Interviewer: A methionine sits on one of the target's helices, amid leucine and arginine neighbors. What protein is this, and what faces it?

Designer: The target is a STAS/SEC14 domain-containing protein from Sphingobium, possibly just one domain of it, and the binder is a helical minibinder of 64 residues. Every structure here is modelled, and every effect comes from comparing predicted interfaces, not from measurement.

Interviewer: The target sequence is: MDKFDIVTEPAYKLIRATLSGFFDGATVAQFGRAVQMASAGMGCQSGEHLLLVDTTRCALQAQDVVGAFQALITDSPLKSKRIAIVTGSSLSRMQVRRILVRDQAMMFDNAADAEQWVLTGTLGAQAA

The starting design is: MKGVTVEEVKKFIYHQMGPEYKDELEKFFEEIKKESKNEEDEIENLVKETKGEKQVLEWVKKNR

A model of the two together, with the target as the first chain:
């Protein structure tokens, strides 16, 4: 059962991830390692890769899973330049808000806005 | 949803989210109730938000 899928676009130093279902701590760690390997495989140094994560198919996660995702953001050696998360429900937005504990990380309710911001650093529907 | 109540689905959501979300969840539950046509619709809307209907039903059955 695949909980995540990762595709890279090296021309943009972009990692596209799709997450689904329920995670546990081991699966969060596997996801974190996969992102690190993808960044390194594109030749990125820390702060260079872009990360776009689609969580619209994720179920409501347990508390320890939320904490594990937070730890990935704080502890990963190769930091993302920008992280965009697409969410599909109010409950998932509450969880993701607590995961995104850094600058250059934003939550979106649709993939088009998320992609525009992660690629360009600019917002389509400006919330100045 | 078959065989569950609003309160049972709320218990699942509180369990998964944990105590730090209590105030946010109470506002969320109020909004879902206002947007729902009736109790059956309210249950369906709550379960939809979890994206885990099977897990909701299994947890509720075990925790009755």
């Amino acid at each position: 059962m695949d909980k995540f899928d990762i595709v890279t676009e090296p021309a943009y130093k972009l990692i596209r991830a799709t997450l689904s279902g329920f995670f546990d701590g081991a699966t969060v760690a596997q996801f974190g390692r996969a992102v690190q390997m993808a960044s390194a495989g594109m030749g990125c140094q820390s702060g260079e890769h872009l990360l776009l994560v689609d969580t619209t198919r994720c179920a409501l996660q347990a508390q320890d899973v939320v904490g594990a995702f937070q730890a990935l953001i704080t502890d990963s050696p190769l930091k993302s330049k920008r992280i965009a998360i697409v969410t599909g429900s109010s409950l998932s937005r509450m969880q993701v808000r607590r995961i995104l504990v850094r600058d250059q990380a934003m939550m979106f309710d649709n993939a088009a806005d998320a992609e525009q911001w992660v690629l360009t650093g600019t917002l389509g529907a400006q919330a100045a | 949803m078959k065989g569950v109540t609003v309160e049972e689905v709320k218990k699942f959501i509180y369990h998964q989210m944990g105590p730090e979300y209590k105030d946010e969840l109470e506002k969320f539950f109020e909004e879902i109730k206002k947007e729902s046509k009736n109790e059956e619709d309210e249950i369906e809307n709550l379960v939809k938000e979890t994206k885990g209907e099977k897990q909701v039903l299994e947890w509720v059955k075990k925790n009755r």

How do they meet?

Designer: That methionine, the target's Met94, forms a nonpolar patch with Leu91 and the loop residue Leu60. The binder covers it with Ile13, Met17, Tyr21, Leu25 and Phe28. At the edges, the binder's Glu20 and Glu24 face the target's Arg97 and Arg98, while its Glu49 meets the target's Ser89, Ser90 and Leu91.

Interviewer: Take the binder variant Gly18Thr+Tyr21Gln+Lys51Arg, all in loops. Gly18 grazes the target's Gln63, Tyr21 lies against Met94 and Arg98, and Lys51 against Ala59 and Gly88. What happens?

Designer: Predicted affinity decreases sharply, and the binder has no reliable placement. Losing the aromatic cover over Met94 could be responsible, as could stiffening a glycine turn, but the swaps can't be separated.

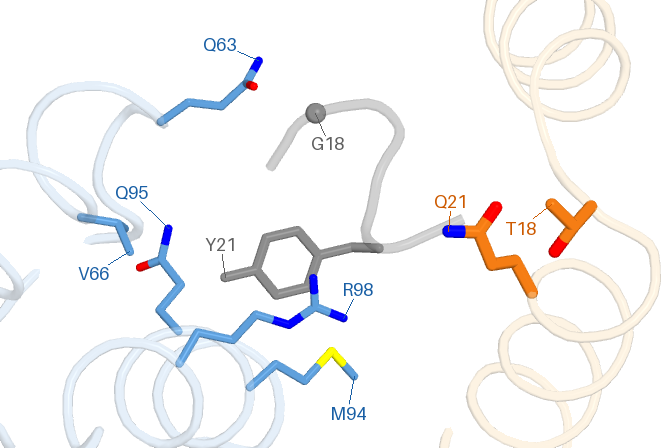
Tyr21Gln and Gly18Thr, overlaid on the earlier pose near Gln63, Met94 and Arg98, with old side chains gray, new ones orange and target residues blue. In every panel, a dashed line is a polar contact in that particular model; some don't hold up in repeat predictions, and the text doesn't count them.

Interviewer: What about Gln16Met, in the first helix? Gln16 rests on the target's Leu60 and hydrogen-bonds to its backbone, and also shares a backbone bond with Gln63.

Designer: It scores above the starting design and becomes the current lead. Met16 gives up those hydrogen bonds but spreads across the target's Phe22, Leu60, Gln61 and Ala62. A flexible, nonpolar chain probably suits this partly greasy surface better than an amide.

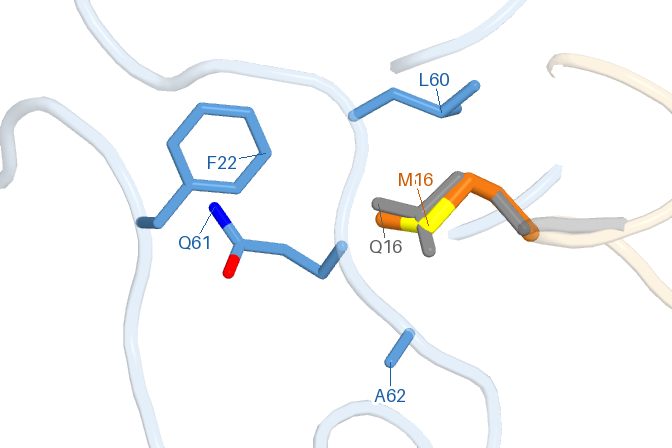
Gln16Met beside the target's Phe22, Leu60, Gln61 and Ala62.

Interviewer: Leu25, in the second helix, touches the target's Met94. How does Leu25Trp fare?

Designer: It is predicted to be severely damaging. Trp25 only brushes Leu91, Met94 and Arg98. The binder's Met17 picks up Leu91 and a backbone bond to Arg98, but Met17, Tyr21 and Phe28 all lose Met94. The large ring seems to disrupt the cluster around that residue.

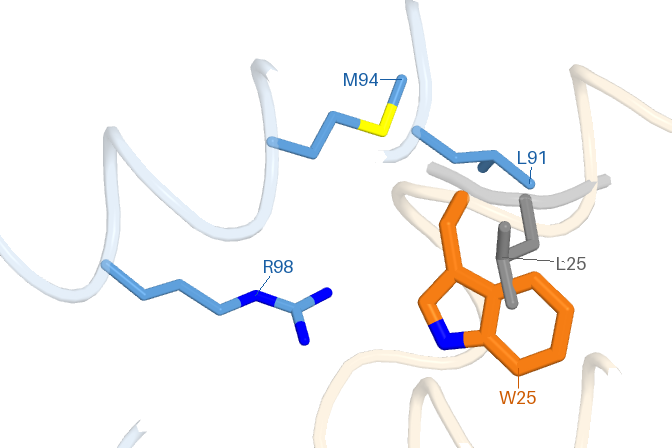
Leu25Trp with the target's Leu91, Met94 and Arg98.

Interviewer: And Met17Gly? This loop methionine reaches the target's Leu60, Met94 and Gln95.

Designer: The calculation strongly disfavors it and yields no dependable complex. Met17 bridges the target's loop and helix, so removing its side chain probably leaves a central hole, and glycine may also loosen the binder's loop.

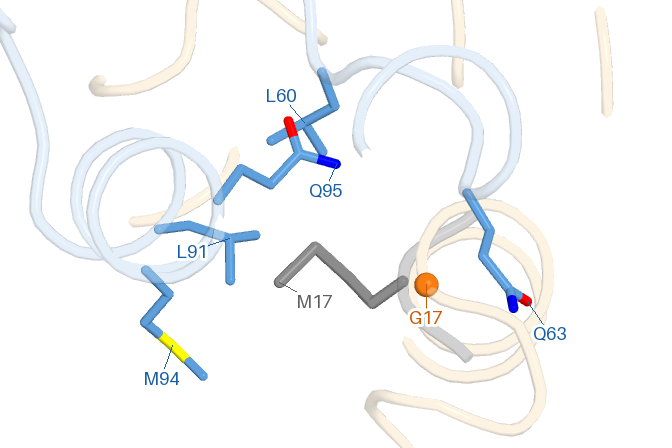
Met17Gly among the target's Leu60, Gln63, Leu91, Met94 and Gln95.

Interviewer: Consider Glu49Lys, in the third helix. Glu49 leans on the target's Ser89 and Leu91, bonds to Ser89 through its own backbone, and hydrogen-bonds to the backbone of Ser90 and Leu91.

Designer: That is a poorer predicted binder than the current lead. Lys49 keeps the Ser89 bond and the Leu91 contact, but loses the bonds to the Ser90 and Leu91 backbone. Those residues begin a helix, where exposed amide groups welcome a carboxylate. Lysine can't accept their hydrogen bonds.

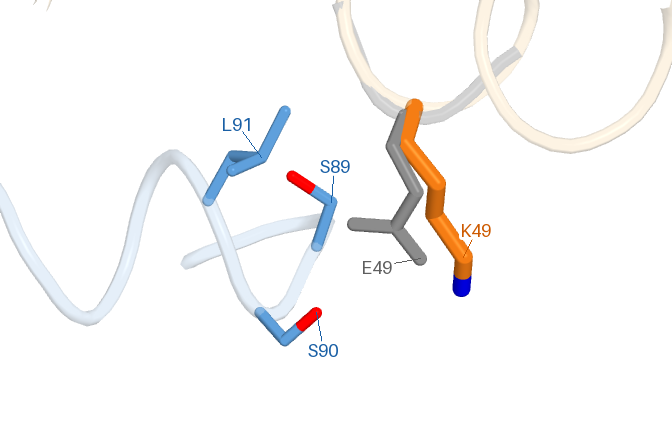
Glu49Lys next to the target's Ser89, Ser90 and Leu91.

Interviewer: What does Leu25Ala do to the leucine that meets the target's Met94?

Designer: Predicted affinity decreases steeply. Ala25 makes no lasting contact, and elsewhere the binder's Ile13 loses Leu60, Met16 loses Phe22, and Glu20 stops packing against Arg98. Such scattered losses suggest that leucine also supports the shape of the binding face.

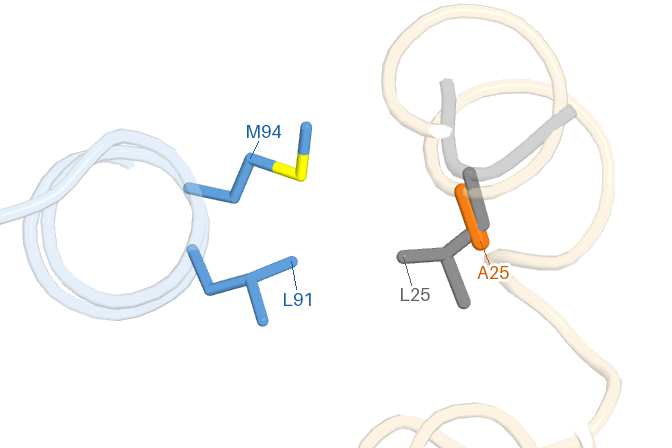
Leu25Ala near the target's Leu91 and Met94.

Interviewer: And Leu25Phe, at that same contact with Met94?

Designer: It scores far below the current lead. Phe25 finds no stable hold on the target, and the binder's Ile13 comes off Leu60. Being nonpolar is apparently insufficient, since a flat ring may not fit where branched leucine does.

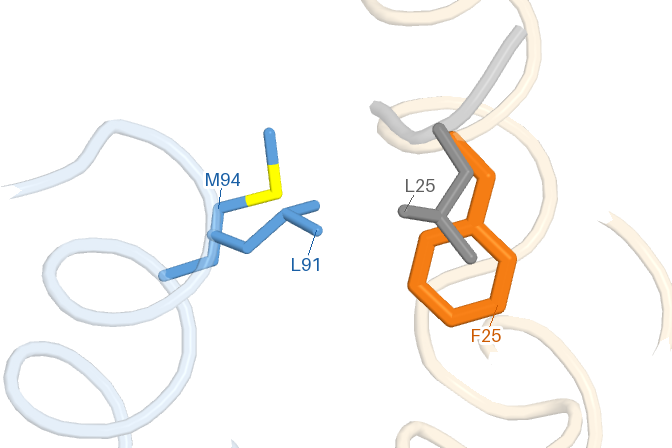
Leu25Phe near the target's Leu91 and Met94.

Interviewer: How about Glu49Ser, replacing the glutamate that bonds to the target's Ser89, Ser90 and Leu91?

Designer: The calculation disfavors it. Ser49 touches Leu91 but retains none of those bonds, and the binder also loses the packing of Glu20 on Arg98 and Leu25 on Met94. Serine is probably too short to cap the helix, and it has no negative charge.

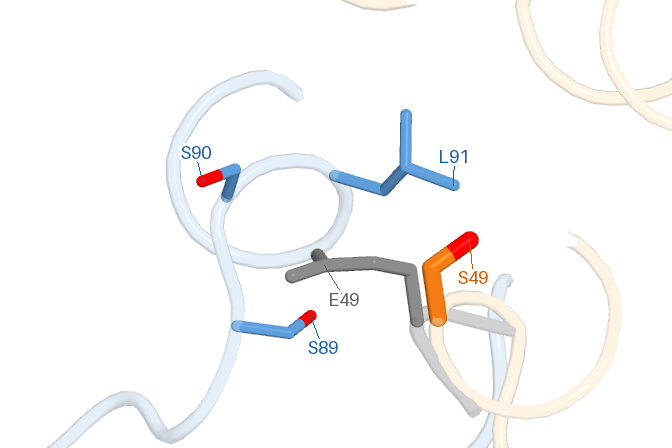
Glu49Ser with the target's Ser89, Ser90 and Leu91.

Interviewer: Leu25Met puts an unbranched chain where leucine touches the target's Met94. What is the result?

Designer: Predicted affinity decreases, though less than with tryptophan, alanine or phenylalanine. Met25 contacts Leu91 instead of Met94, and the binder's Glu49 stops leaning on Ser89. Similar size and flexibility may limit the harm without reproducing leucine's fit.

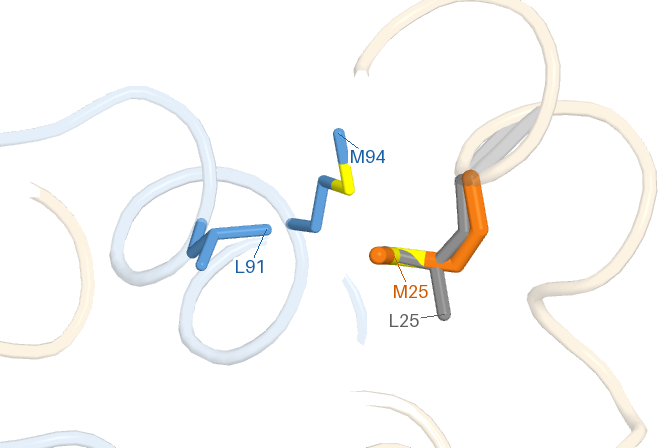
Leu25Met beside the target's Leu91 and Met94.

Interviewer: Phe28, in the second helix, covers the target's Ser90, Leu91 and Met94. What follows from Phe28Ser?

Designer: A much poorer predicted binder. Ser28 hardly reaches Ser90 and Met94, and again Glu49 loses its packing against Ser89. A small polar group presumably leaves bare the surface that the ring buries.

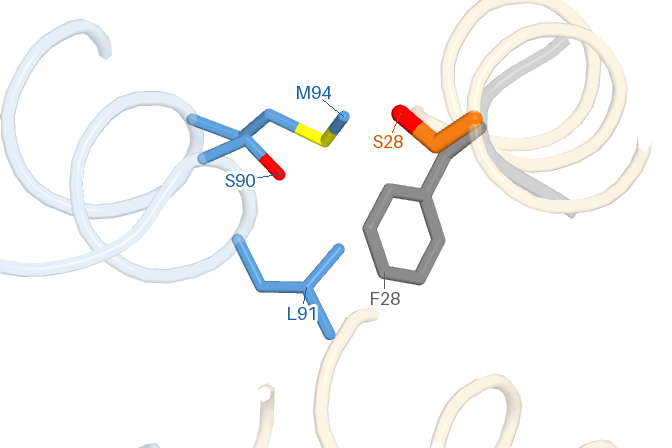
Phe28Ser facing the target's Ser90, Leu91 and Met94.

Interviewer: What of Glu49Arg, in place of the carboxylate at the backbone of the target's Ser90 and Leu91?

Designer: It scores below the current lead. Arg49 keeps only the backbone bond to Ser89. The binder's Met17 gains a backbone bond to Gln63, while Phe28 loses Ser90. As with lysine and serine, the likely cost is the missing helix cap.

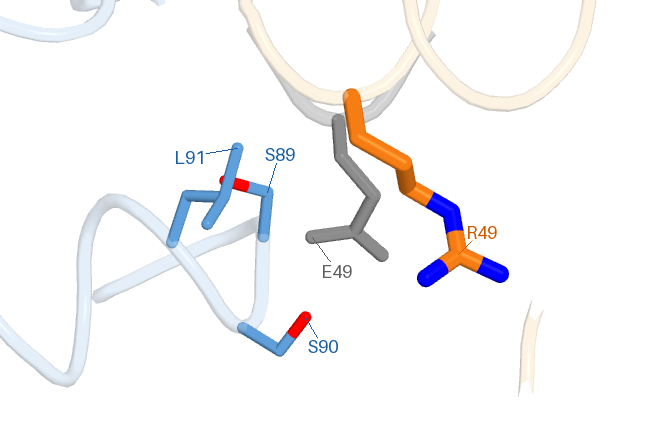
Glu49Arg by the target's Ser89, Ser90 and Leu91.

Interviewer: Now Glu20Lys+Glu24Gln+Glu49Arg. Loop residue Glu20 rests on the target's Arg98 and bonds to it through the backbone. Glu24, in the second helix, touches Met94 and forms salt bridges with Arg97 and Arg98. Glu49 caps the target's helix.

Designer: This is predicted to be heavily damaging. Lys20 puts positive charge beside Arg98, Gln24 keeps Met94 but loses the salt bridges, and Arg49 touches only Leu91. The binder's Phe28 loses Met94, though Lys51 gains a bond to the target's Thr56 backbone. The drop exceeds that of Glu49Arg alone, suggesting that acidity near the arginines matters, but the shares of positions 20 and 24 are unknown.

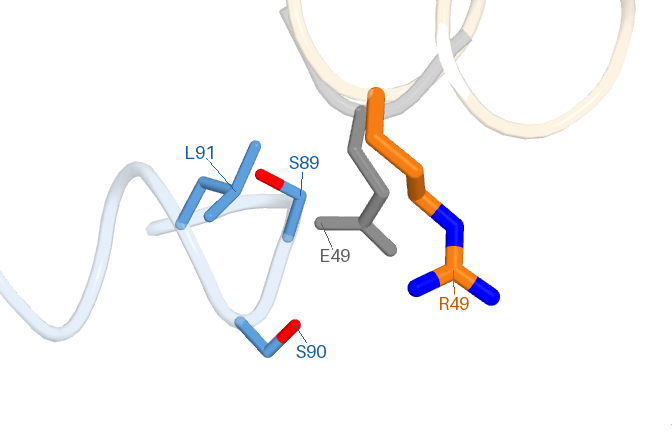
Glu49Arg, from the combined variant, with the target's Ser89, Ser90 and Leu91.

Interviewer: And Phe12Tyr+Gly18His+Val56Leu? Phe12, in the first helix, skims the target's Leu60, and Gly18 skims Gln63. The binder's Val56, in the fourth helix, has no regular target contact.

Designer: Predicted affinity increases, and this variant becomes the current lead. His18 lies against Gln63 and Arg98, Tyr12 grazes Phe22, and Leu56 stays off the target. The binder's Met16 trades Phe22 and Ala62 for backbone bonds to Gln63 and Gln95, Met17 gains Leu91, and Ile13 loses Leu60. Histidine's added surface is a plausible cause, but no swap is isolated.

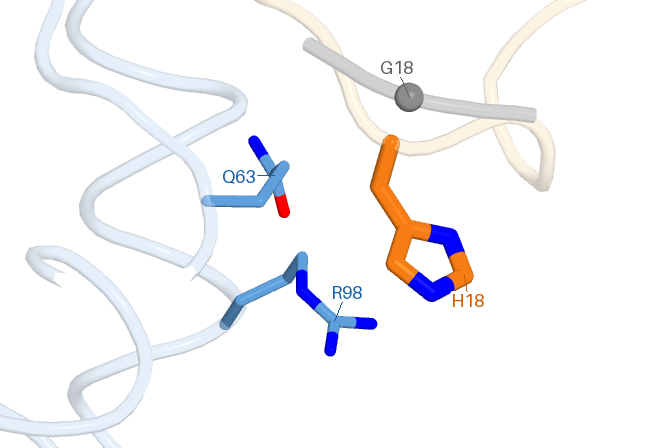
Gly18His between the target's Gln63 and Arg98.

Interviewer: Glu42, in the binder's third helix, makes no consistent contact with the target. What does Glu42Met do?

Designer: It is predicted to be advantageous and joins the current lead. Met42 doesn't engage the target either, so the contacts don't explain the gain.

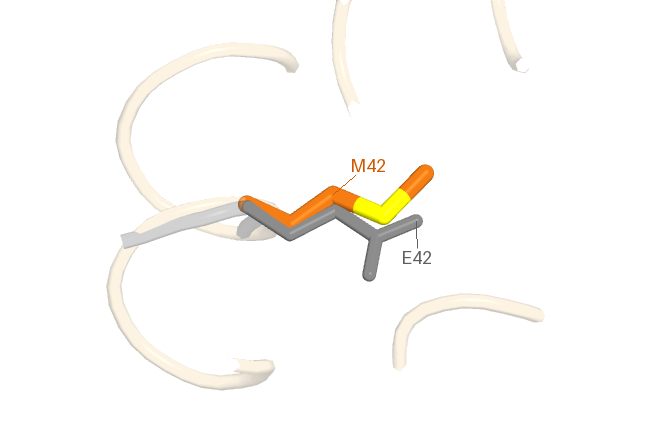
Glu42Met, with no target residue near enough to draw.

Interviewer: In this lead Leu25 still touches the target's Met94. How about Leu25Tyr?

Designer: It is disfavored by the calculation. Tyr25 does keep Met94, but the binder's Glu49 loses its packing on Leu91, perhaps because the ring shifts its neighbors. The penalty is milder than phenylalanine's, though the two are compared with different leads.

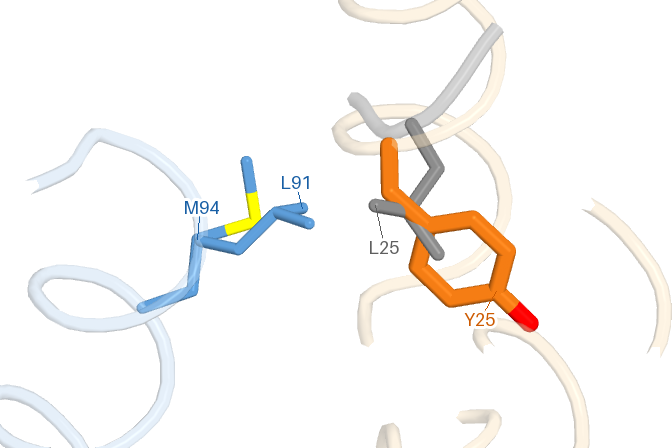
Leu25Tyr with the target's Leu91 and Met94.

Interviewer: Gln55, in the fourth helix, rests against the target's Phe22. And Gln55Glu?

Designer: It is predicted to be tolerated, with no real change, so the current lead keeps glutamine. Glu55 still meets Phe22, the binder's Met16 regains Phe22 and Ala62, and Lys51 loses Ala59. The similar shape seems to count for more than the charge.

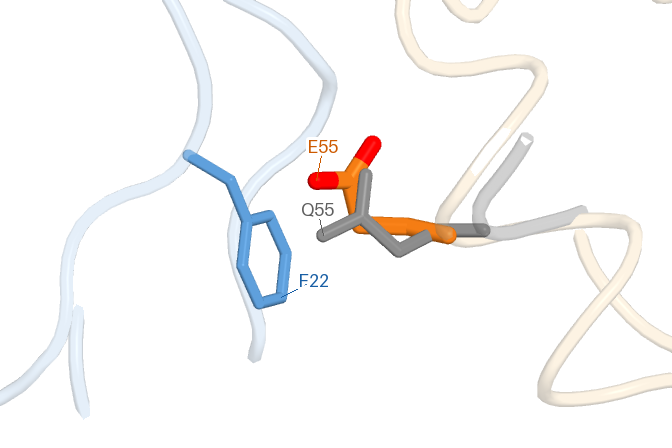
Gln55Glu against the target's Phe22.

Interviewer: Loop residue Lys51 now lies along the target's Cys58 and Ala59. What comes of Lys51Val?

Designer: It scores about level with the current lead and isn't carried forward. Val51 touches Arg57 and Cys58, and the binder's Glu49 recovers a bond to the Leu91 backbone. This edge position apparently needs neither lysine's length nor its charge.

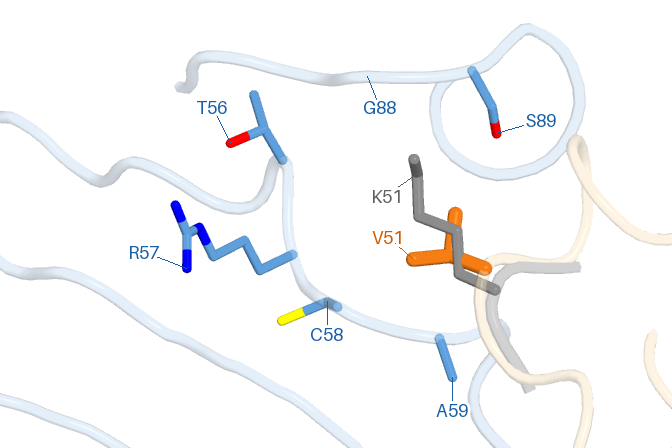
Lys51Val near the target's Thr56, Arg57, Cys58 and Ala59.

Interviewer: Take Met16Glu+Leu25Phe+Glu49Ile. Met16 contacts the target's Leu60 and Gln61, with backbone bonds to Gln63 and Gln95. Leu25 meets Met94, and Glu49 bonds to Ser89 and Ser90 while touching Leu91.

Designer: Predicted affinity decreases drastically, and no trustworthy binding arrangement emerges. Leu25Phe alone is very damaging in an earlier lead and might suffice. A charge beside Leu60 and the loss of the helix cap could add to it.

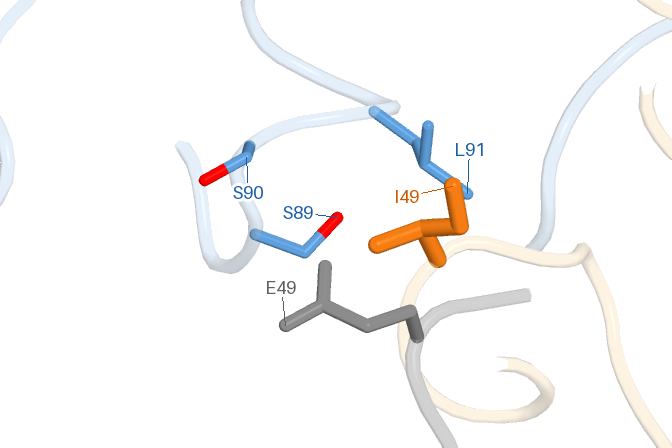
Glu49Ile, overlaid on the earlier pose beside the target's Ser89, Ser90 and Leu91.

Interviewer: Which design comes out best overall?

Designer: The one carrying Phe12Tyr+Gln16Met+Gly18His+Glu42Met+Val56Leu. It is a far better predicted binder than the starting design, and its interface is modelled with confidence.

Its sequence is: MKGVTVEEVKKYIYHMMHPEYKDELEKFFEEIKKESKNEEDMIENLVKETKGEKQLLEWVKKNR

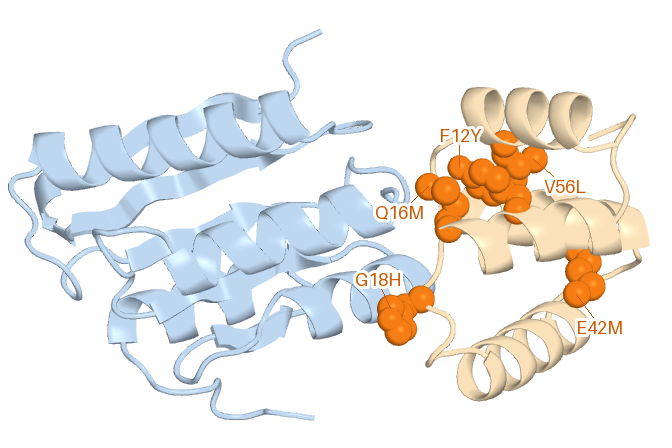
The final complex, with the target pale blue, the binder pale orange and the side chains that differ from the start as orange spheres.

Interviewer: So what does this target want from a binder?

Designer: The predictions favor a closely fitted nonpolar face over the target's Leu60, Leu91 and Met94. On the binder, that means methionine at 17, leucine at 25 and a large nonpolar side chain such as phenylalanine at 28, with methionine preferred to glutamine at 16. Tyr21 also covers Met94, though it is never swapped alone.

Around that face, they favor glutamate at 49 to cap the target helix beginning at Ser90. Evidence from combined swaps also supports acids at 20 and 24 opposite the target's Arg97 and Arg98, and histidine at 18 against Arg98. Binder positions 51 and 55 allow some variation, and Met42 helps for reasons unknown.

The calculations advise against shrinking Met17 or Phe28, replacing Leu25 with anything smaller, aromatic or unbranched, giving up the carboxylate at 49, and probably against placing positive charge beside the target's arginines.